# Fitting a nanobody to a mixed polar and nonpolar epimerase surface

This site posed two chemical demands at once: proline and aliphatic side chains offered surface to bury, while nearby lysines, glutamates and a histidine needed polar partners if they were to give up water. The target was a dTDP-4-dehydrorhamnose 3,5-epimerase family protein from Bacteroidales, and the binder was a nanobody. All structures and outcomes came from calculation, not experiment.

Target sequence: MDKITTIEGVSLSPLKQFVDERGAVFHVFRKLPDISQVEEVYISKVNFGVIKGWKKHSIMTQRFTVPYGAMEIVLFDDRNDSKTKGMFNRILLNDHDSYKQLIVPPNVWYAFRALSKEYSLLLNVADLIHDPKESEILPINTHLISYTWANIK

Starting nanobody: QVQLVETGGGLVQAGGSLRLSCAASGNIFFIYYMGWYRQAPGKQRELVAAIPSKGEPMYADSVQGRFTISRDNAKNAVYLQMNSLTPEDTAVYFCNAFVSDEDYPDFDYQYWGQGTQVTVSS

Predicted starting complex, target first:
């Protein structure tokens, strides 16, 4: 059984959607008064049922949103000094009734799976430009991170 | 483009040994990990062993203690020493690598070799 909790340092922030008969405007990032940097913004396009993972950054803080479709985002905590070490955080984000920004601090593993056809989009607002030397990737089926991916109906 | 080339498969009797090799070539900026998967007829592809750029090698439970993965960073190569082979190890073995592009964030590129057949007779 996977141990599910809210992982220490992980947070969700509300994001606004403004909808009318012409369409909608989705907020994706709005700088607050503190000193947050934005260095790179990109979209990961994920085909239905595909899982991307596992990855961990040692420096980067990431802000994930799902502006199209639906995603299961799974975090794993293997930090030695964490109160949630050994636990998973399961977050369901979409473009309608769960439109939020997920903030992933450094040193937390992440993976994500698209839940809606034919694809979903994950947008990342990162405070560091891509640098593979500050990150690690492990196979999705590694024994070091044993998460049970439920079947999609 | 990156290419993975496997060698070392073949037919061996139960209890025997084989050594698989895989070399990555092409425009290689950074390799997150290299490893081996296998696929027996009618079964799904499963992880056998992987060696990441940081940390220790990883092994499937079914091969722990019998198989050893190693790497040669100068050659961008990975090796799988397979000892005490049994007929249940019969499969096509695939080299796998996650390789960084300088500008490709997210999860970068995943590459697969063509596979090499390992057959263990009783």
């Amino acid at each position: 059984m996977d141990k599910i909790t809210t992982i220490e340092g992980v947070s969700l922030s509300p994001l606004k959607q403004f909808v009318d008969e012409r369409g909608a405007v989705f907020h994706v990032f709005r700088k607050l008064p503190d000193i947050s940097q934005v260095e790179e913004v990109y979209i990961s396009k994920v085909n239905f049922g595909v899982i991307k993972g596992w990855k961990k950054h040692s420096i980067m803080t990431q802000r994930f949103t799902v502006p199209y479709g639906a995603m299961e985002i799974v975090l794993f905590d293997d930090r030695n000094d964490s109160k949630t070490k050994g636990m998973f955080n399961r977050i369901l984000l979409n473009d309608h009734d769960s439109y939020k920004q997920l903030i992933v601090p450094p040193n937390v593993w992440y993976a994500f799976r698209a839940l809606s056809k034919e694809y979903s989009l994950l947008l990342n607002v990162a405070d560091l430009i891509h640098d593979p030397k500050e990150s690690e990737i492990l196979p999705i089926n590694t024994h070091l991170i044993s998460y049970t991916w439920a079947n999609i109906k | 483009q990156v290419q993975l080339v496997e060698t070392g498969g073949g037919l061996v009797q139960a209890g025997g040994s084989l050594r698989l090799s895989c070399a990555a070539s092409g425009n290689i900026f950074f390799i997150y990990y290299m490893g081996w998967y296998r696929q027996a007829p009618g079964k799904q592809r499963e992880l056998v062993a992987a060696i990441p750029s940081k940390g220790e090698p990883m092994y499937a439970d079914s091969v722990q203690g019998r198989f050893t993965i190693s790497r040669d960073n100068a050659k961008n190569a990975v090796y799988l020493q397979m000892n005490s082979l049994t007929p249940e190890d019969t499969a096509v073995y695939f080299c796998n690598a996650f390789v960084s592009d300088e500008d490709y964030p997210d999860f970068d590129y995943q590459y697969w070799g063509q596979g090499t057949q390992v057959t263990v007779s009783s």

Numbering ran sequentially along each chain, following no antibody scheme. Each step modified the best design so far, the incumbent.

## CDR1 and its neighbors along the target's 130–144 stretch

The first step, Y33->R/Y59->R in CDR1 and CDR2, greatly underperformed the starting design in silico. Binder Y33 had lain against target I137, L138 and P139, while binder Y59 only grazed target H143. The variant could not be placed reliably, but arginine's charge plausibly suited that nonpolar patch poorly.

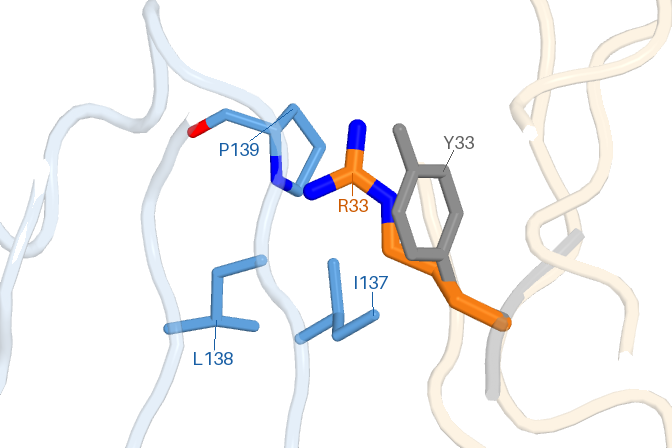
Y33->R laid onto the earlier pose, with the old side chain gray, the new one orange, and target I137, L138 and P139 blue. Dashes in these pictures mark polar contacts in a single prediction; a bond that most other predictions lack is treated as absent in the text.

F30->T/K54->Y, in the same two loops, also underperformed by a wide margin. Binder F30 had covered target P132, and binder K54 had rested against target E136. No dependable pose emerged, so the cost of removing a ring from proline, or a positive charge from beside glutamate, remained conjecture.

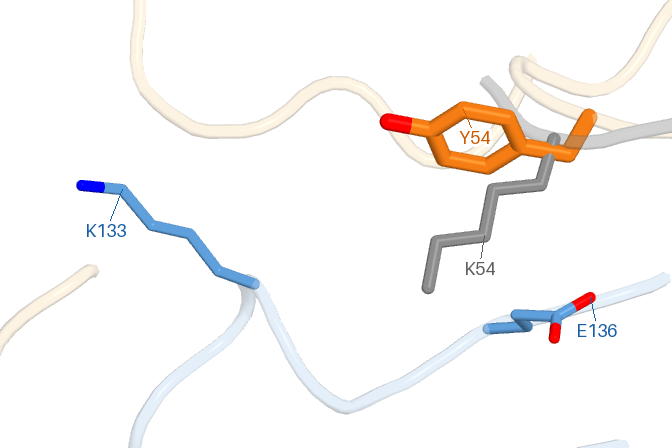
K54->Y with target K133 and E136.

M58->I in CDR2, together with S100->E/D103->N in CDR3, outperformed the start in silico and became the incumbent. Isoleucine kept methionine's contacts with target L138 and L144, exchanging P139 for T142. Glutamate preserved serine's hydrogen bond to target H130 and packed against that histidine instead of P132, while binder N103 had no lasting partner. Elsewhere, binder D106 lost its hydrogen bond to target S44 and approached target E40, a like charge. A better fit around the histidine may have outweighed this, though no replacement was tested alone.

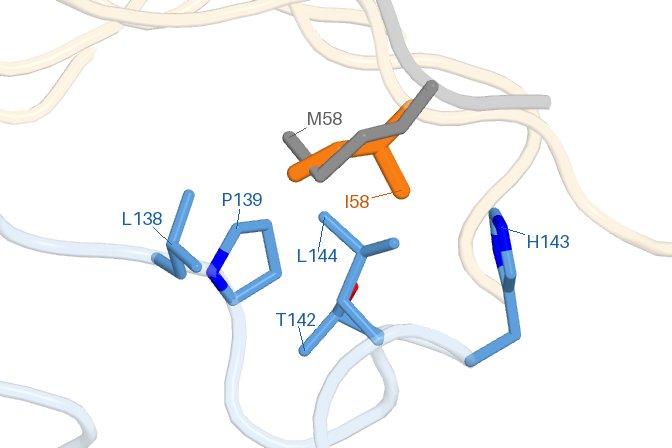
M58->I among target L138, P139, T142 and L144.

With Y32->L/Y33->A/K54->S, spanning CDR1 and CDR2, the design heavily underperformed the new incumbent. Leucine still touched target P132 and I137, and serine bonded to the target backbone at S135, where lysine had used K133. Alanine, however, scarcely reached the patch that binder Y33 had covered, making lost nonpolar burial a likely contributor.

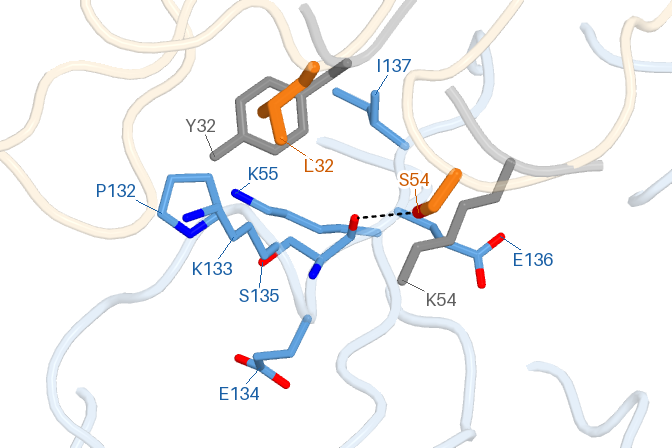
Y32->L/K54->S along target P132 through I137.

The CDR1 pair F30->N/Y33->D underperformed severely in silico. Asparagine gave up phenylalanine's packing on target P132 and K133, and aspartate merely brushed target P139. The binder shifted, and its framework residue L47 left target P139 and N141. Small polar groups apparently could not stand in for the two rings.

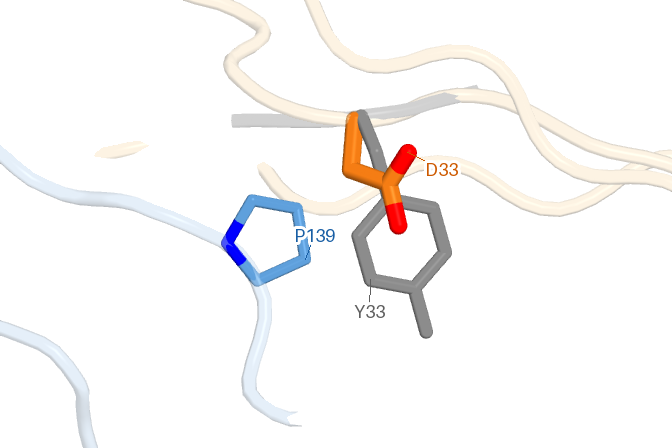
Y33->D near target P139, with the old binder laid onto the new pose.

## CDR3 and CDR1 around target H130, P132 and I137

F29->Y/D106->S, in CDR1 and CDR3 respectively, ran level with the incumbent and was not kept. Tyrosine sat on target P132 as phenylalanine had. Serine removed the charge beside target E40 but largely let go of H130, while binder F107 gained contacts with target Y42 and H130. These effects may have cancelled.

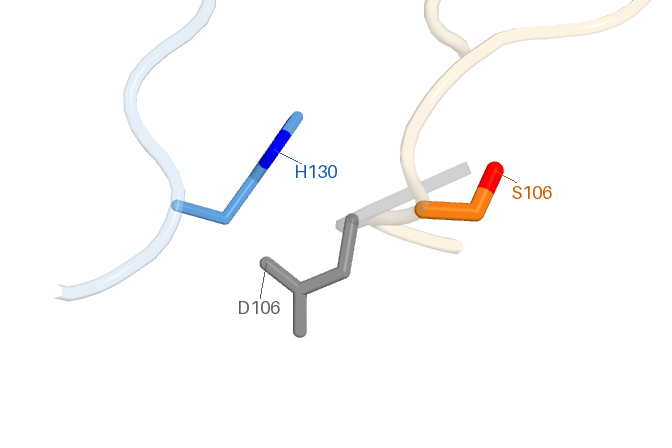
D106->S beside target H130.

Y32->F in CDR1 with F98->I in CDR3 made no appreciable difference, so the incumbent stayed. Binder F32 retained target P132 and I137 and added S135, and isoleucine took over the old ring's contact with target I137. Binder D108 gained a salt bridge to target K55, while binder K54 lost its bond to the target backbone. Neither the hydroxyl at binder position 32 nor the ring at 98 seemed essential.

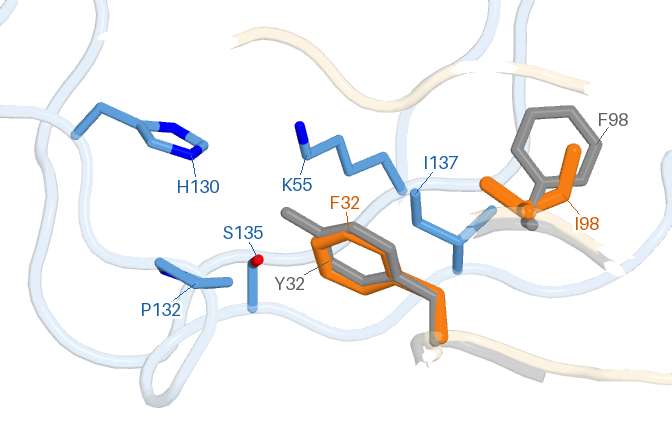
Y32->F/F98->I with target K55, P132, S135 and I137.

Y33->R/F107->E, again in CDR1 and CDR3, underperformed drastically. Binder F107 had no persistent target contact in the incumbent, whereas binder Y33 covered the nonpolar patch. That cast suspicion on the arginine, although without a trustworthy pose the glutamate could not be cleared.

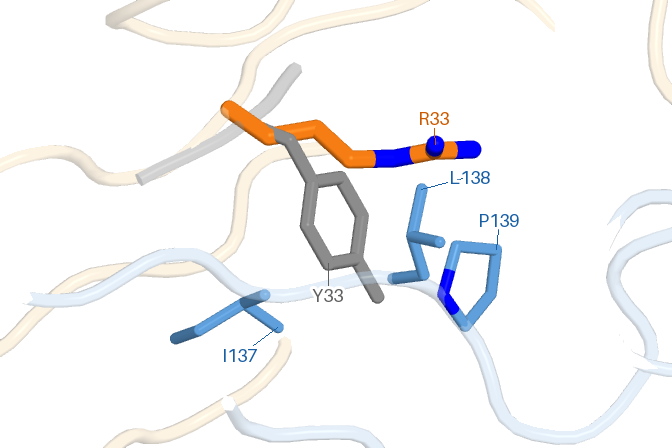
Y33->R with target I137, L138 and P139.

The next step, F30->L/Y33->D in CDR1, greatly underperformed in silico. Leucine held target P132 but not K133, and aspartate kept only a glancing contact with target P139. The pose moved, detaching binder F29 from target P132. Keeping binder position 30 hydrophobic was evidently not enough when an acid replaced the tyrosine.

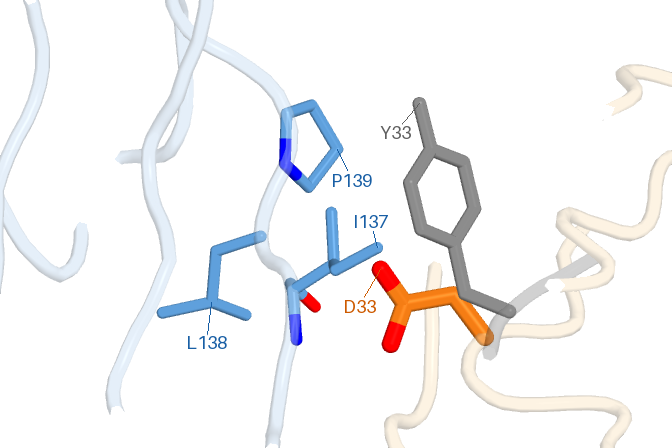
Y33->D with target I137, L138 and P139.

Y32->E/Y33->W/K54->Y, across CDR1 and CDR2, likewise underperformed by a large margin. The two original tyrosines had covered target P132 and I137 through P139, and the lysine had bonded to the backbone of target K133. No credible pose was found, and with two accompanying replacements, tryptophan's own suitability stayed unresolved.

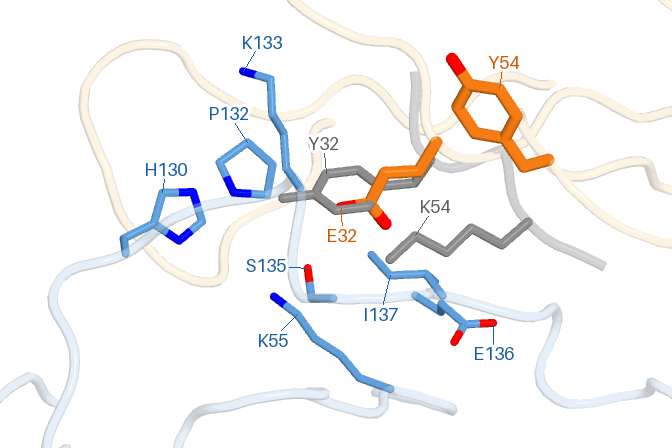
Y32->E/K54->Y laid onto the earlier pose, near target P132, K133, E136 and I137.

## CDR2 and the target's nonpolar patch from I137 to L144

P57->K/F98->L, in CDR2 and CDR3, outperformed the incumbent in silico, and both replacements were carried forward. Proline had made no stable contact, and lysine only skimmed target H143. Leucine packed against target I137, as phenylalanine had. An aliphatic partner for isoleucine was chemically reasonable, but these contacts did not explain the gain.

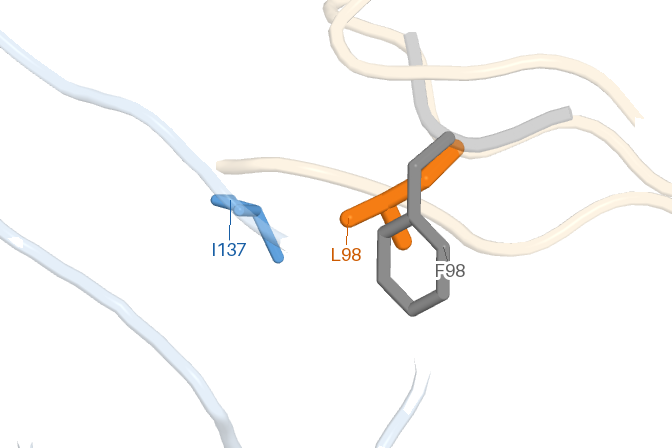
F98->L beside target I137.

Combining F30->T/Y33->N in CDR1 with I58->P in CDR2 gave a design that underperformed badly. Threonine lost target P132, and asparagine hardly reached target I137. Proline retained target L138 and L144 but dropped T142 and H143. The pose shifted, as it had in other variants lacking both of these CDR1 rings, suggesting that they helped seat the binder.

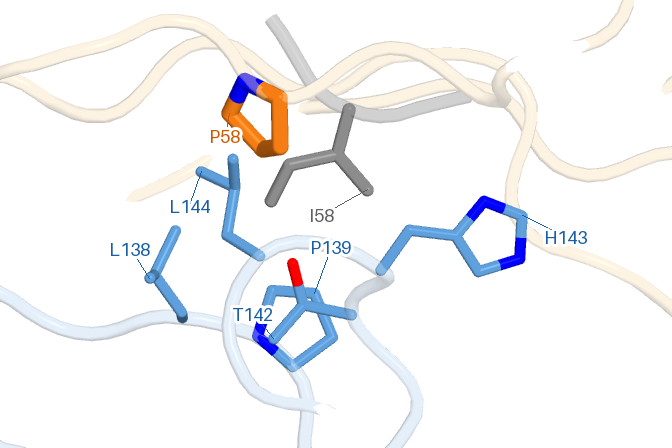
I58->P among target L138, T142, H143 and L144.

I58->G/D106->H, in CDR2 and CDR3, roughly matched the incumbent and was set aside. Glycine surrendered nearly all of isoleucine's packing. Histidine replaced an acid near target E40 with a hydrogen bond to it, and lay against target Y42 and H130. Either that compensated for the loss, or the side chain at binder position 58 mattered little.

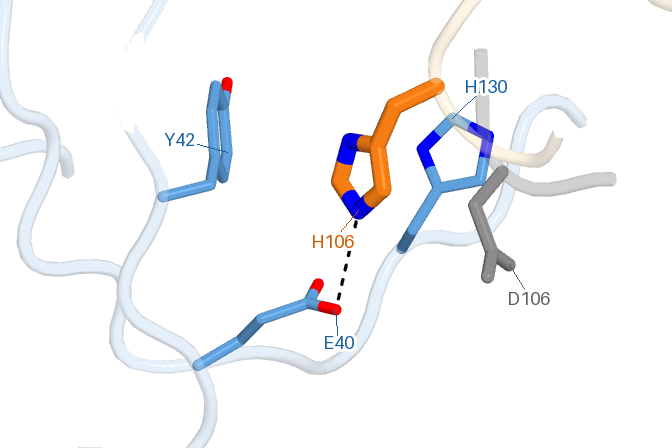
D106->H with target E40, Y42 and H130.

## The loops around target K52, K55 and H130

F29->Y/Y104->E, in CDR1 and CDR3, strongly outperformed the incumbent in silico and took its place. The ring at binder position 29 stayed on target P132. Binder Y104 had lacked a regular partner, whereas E104 made a backbone hydrogen bond with target H130. Binder L98 spread onto target L138 and P139, although binder Y33 lost target I137 and binder L47 disengaged. Because F29->Y had earlier appeared in a neutral pair, the glutamate was the likelier cause, perhaps by resettling CDR3, but the backgrounds differed.

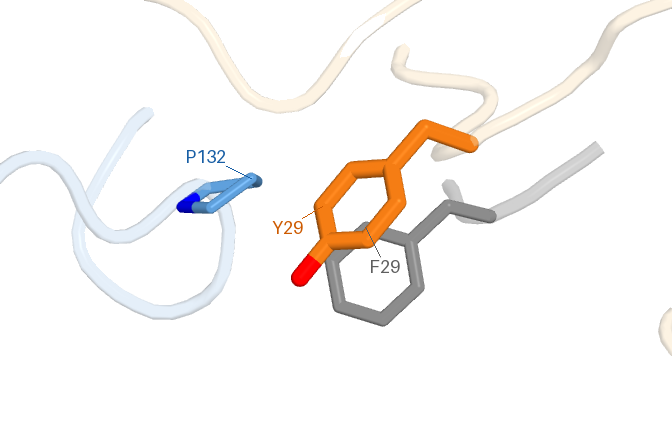
F29->Y beside target P132.

F30->N in CDR1, paired with the CDR3 reversion L98->F, sharply underperformed this incumbent. Asparagine still touched target P132, though with less nonpolar surface to offer. Phenylalanine reached only target I137, where leucine had also covered L138 and P139, and binder D106 lost a backbone hydrogen bond with target K52. Either replacement could have been responsible.

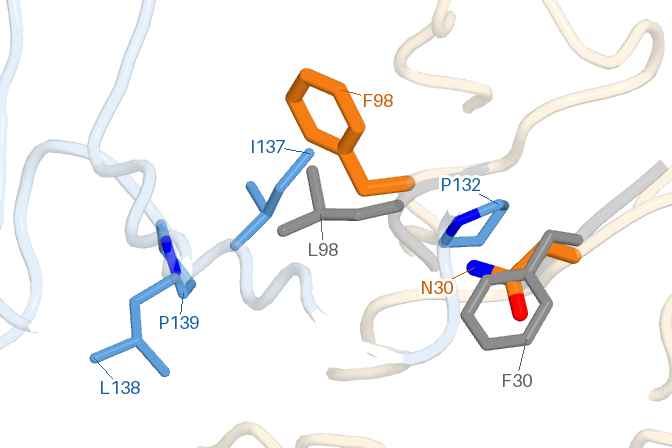
F30->N/L98->F with target P132, I137, L138 and P139.

P52->T/D108->V, in CDR2 and CDR3, underperformed greatly in silico. Threonine, like proline, only grazed target L138. Valine kept aspartate's contact with target I137 but could not form its salt bridge to target K55. Binder E104 and P105 also lost their hold on target H130, suggesting that the charge pair had helped position CDR3.

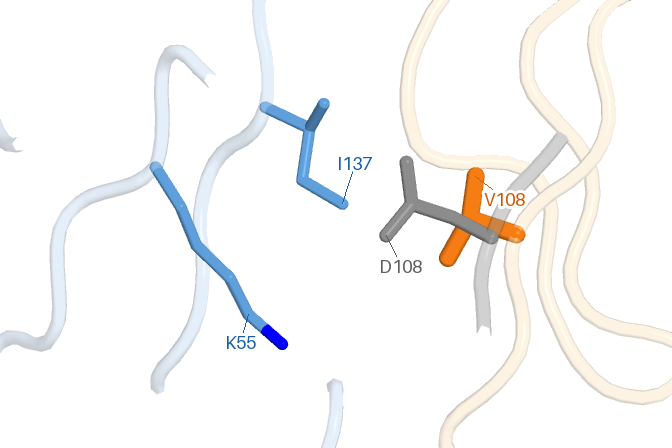
D108->V with target K55 and I137.

## The whole interface

The best design carried F29->Y/P57->K/M58->I/F98->L/S100->E/D103->N/Y104->E. It far outperformed the start in silico, and its interface was predicted with confidence.

Final nanobody: QVQLVETGGGLVQAGGSLRLSCAASGNIYFIYYMGWYRQAPGKQRELVAAIPSKGEKIYADSVQGRFTISRDNAKNAVYLQMNSLTPEDTAVYFCNALVEDENEPDFDYQYWGQGTQVTVSS

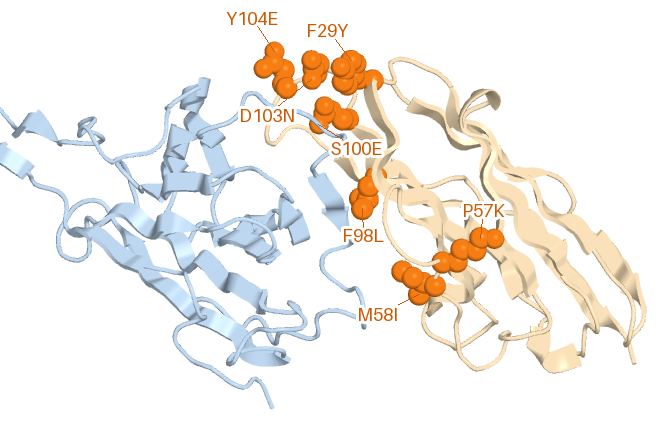
The final complex, with the target pale blue, the binder pale orange, and side chains differing from the start as orange spheres.

On the nonpolar side, the predictions favored aromatic rings at binder positions 29, 30 and 32 around target P132, tyrosine at 33 over target L138 and P139, and leucine at 98 across target I137 through P139. Binder K54 bordered this patch at target K133 and E136, while binder position 58 appeared more forgiving.

On the polar side, they favored an acidic CDR3. Binder E100 and E104 engaged target H130, the latter through a backbone hydrogen bond, binder D108 paired with target K55, and binder D106 paired with target K52 and K55, though it had been replaceable in earlier incumbents.

The predictions argued against small or charged substitutes for binder Y33, and against giving up binder F30, K54 or D108. Every variant that altered one of these four greatly underperformed, although each carried other replacements too.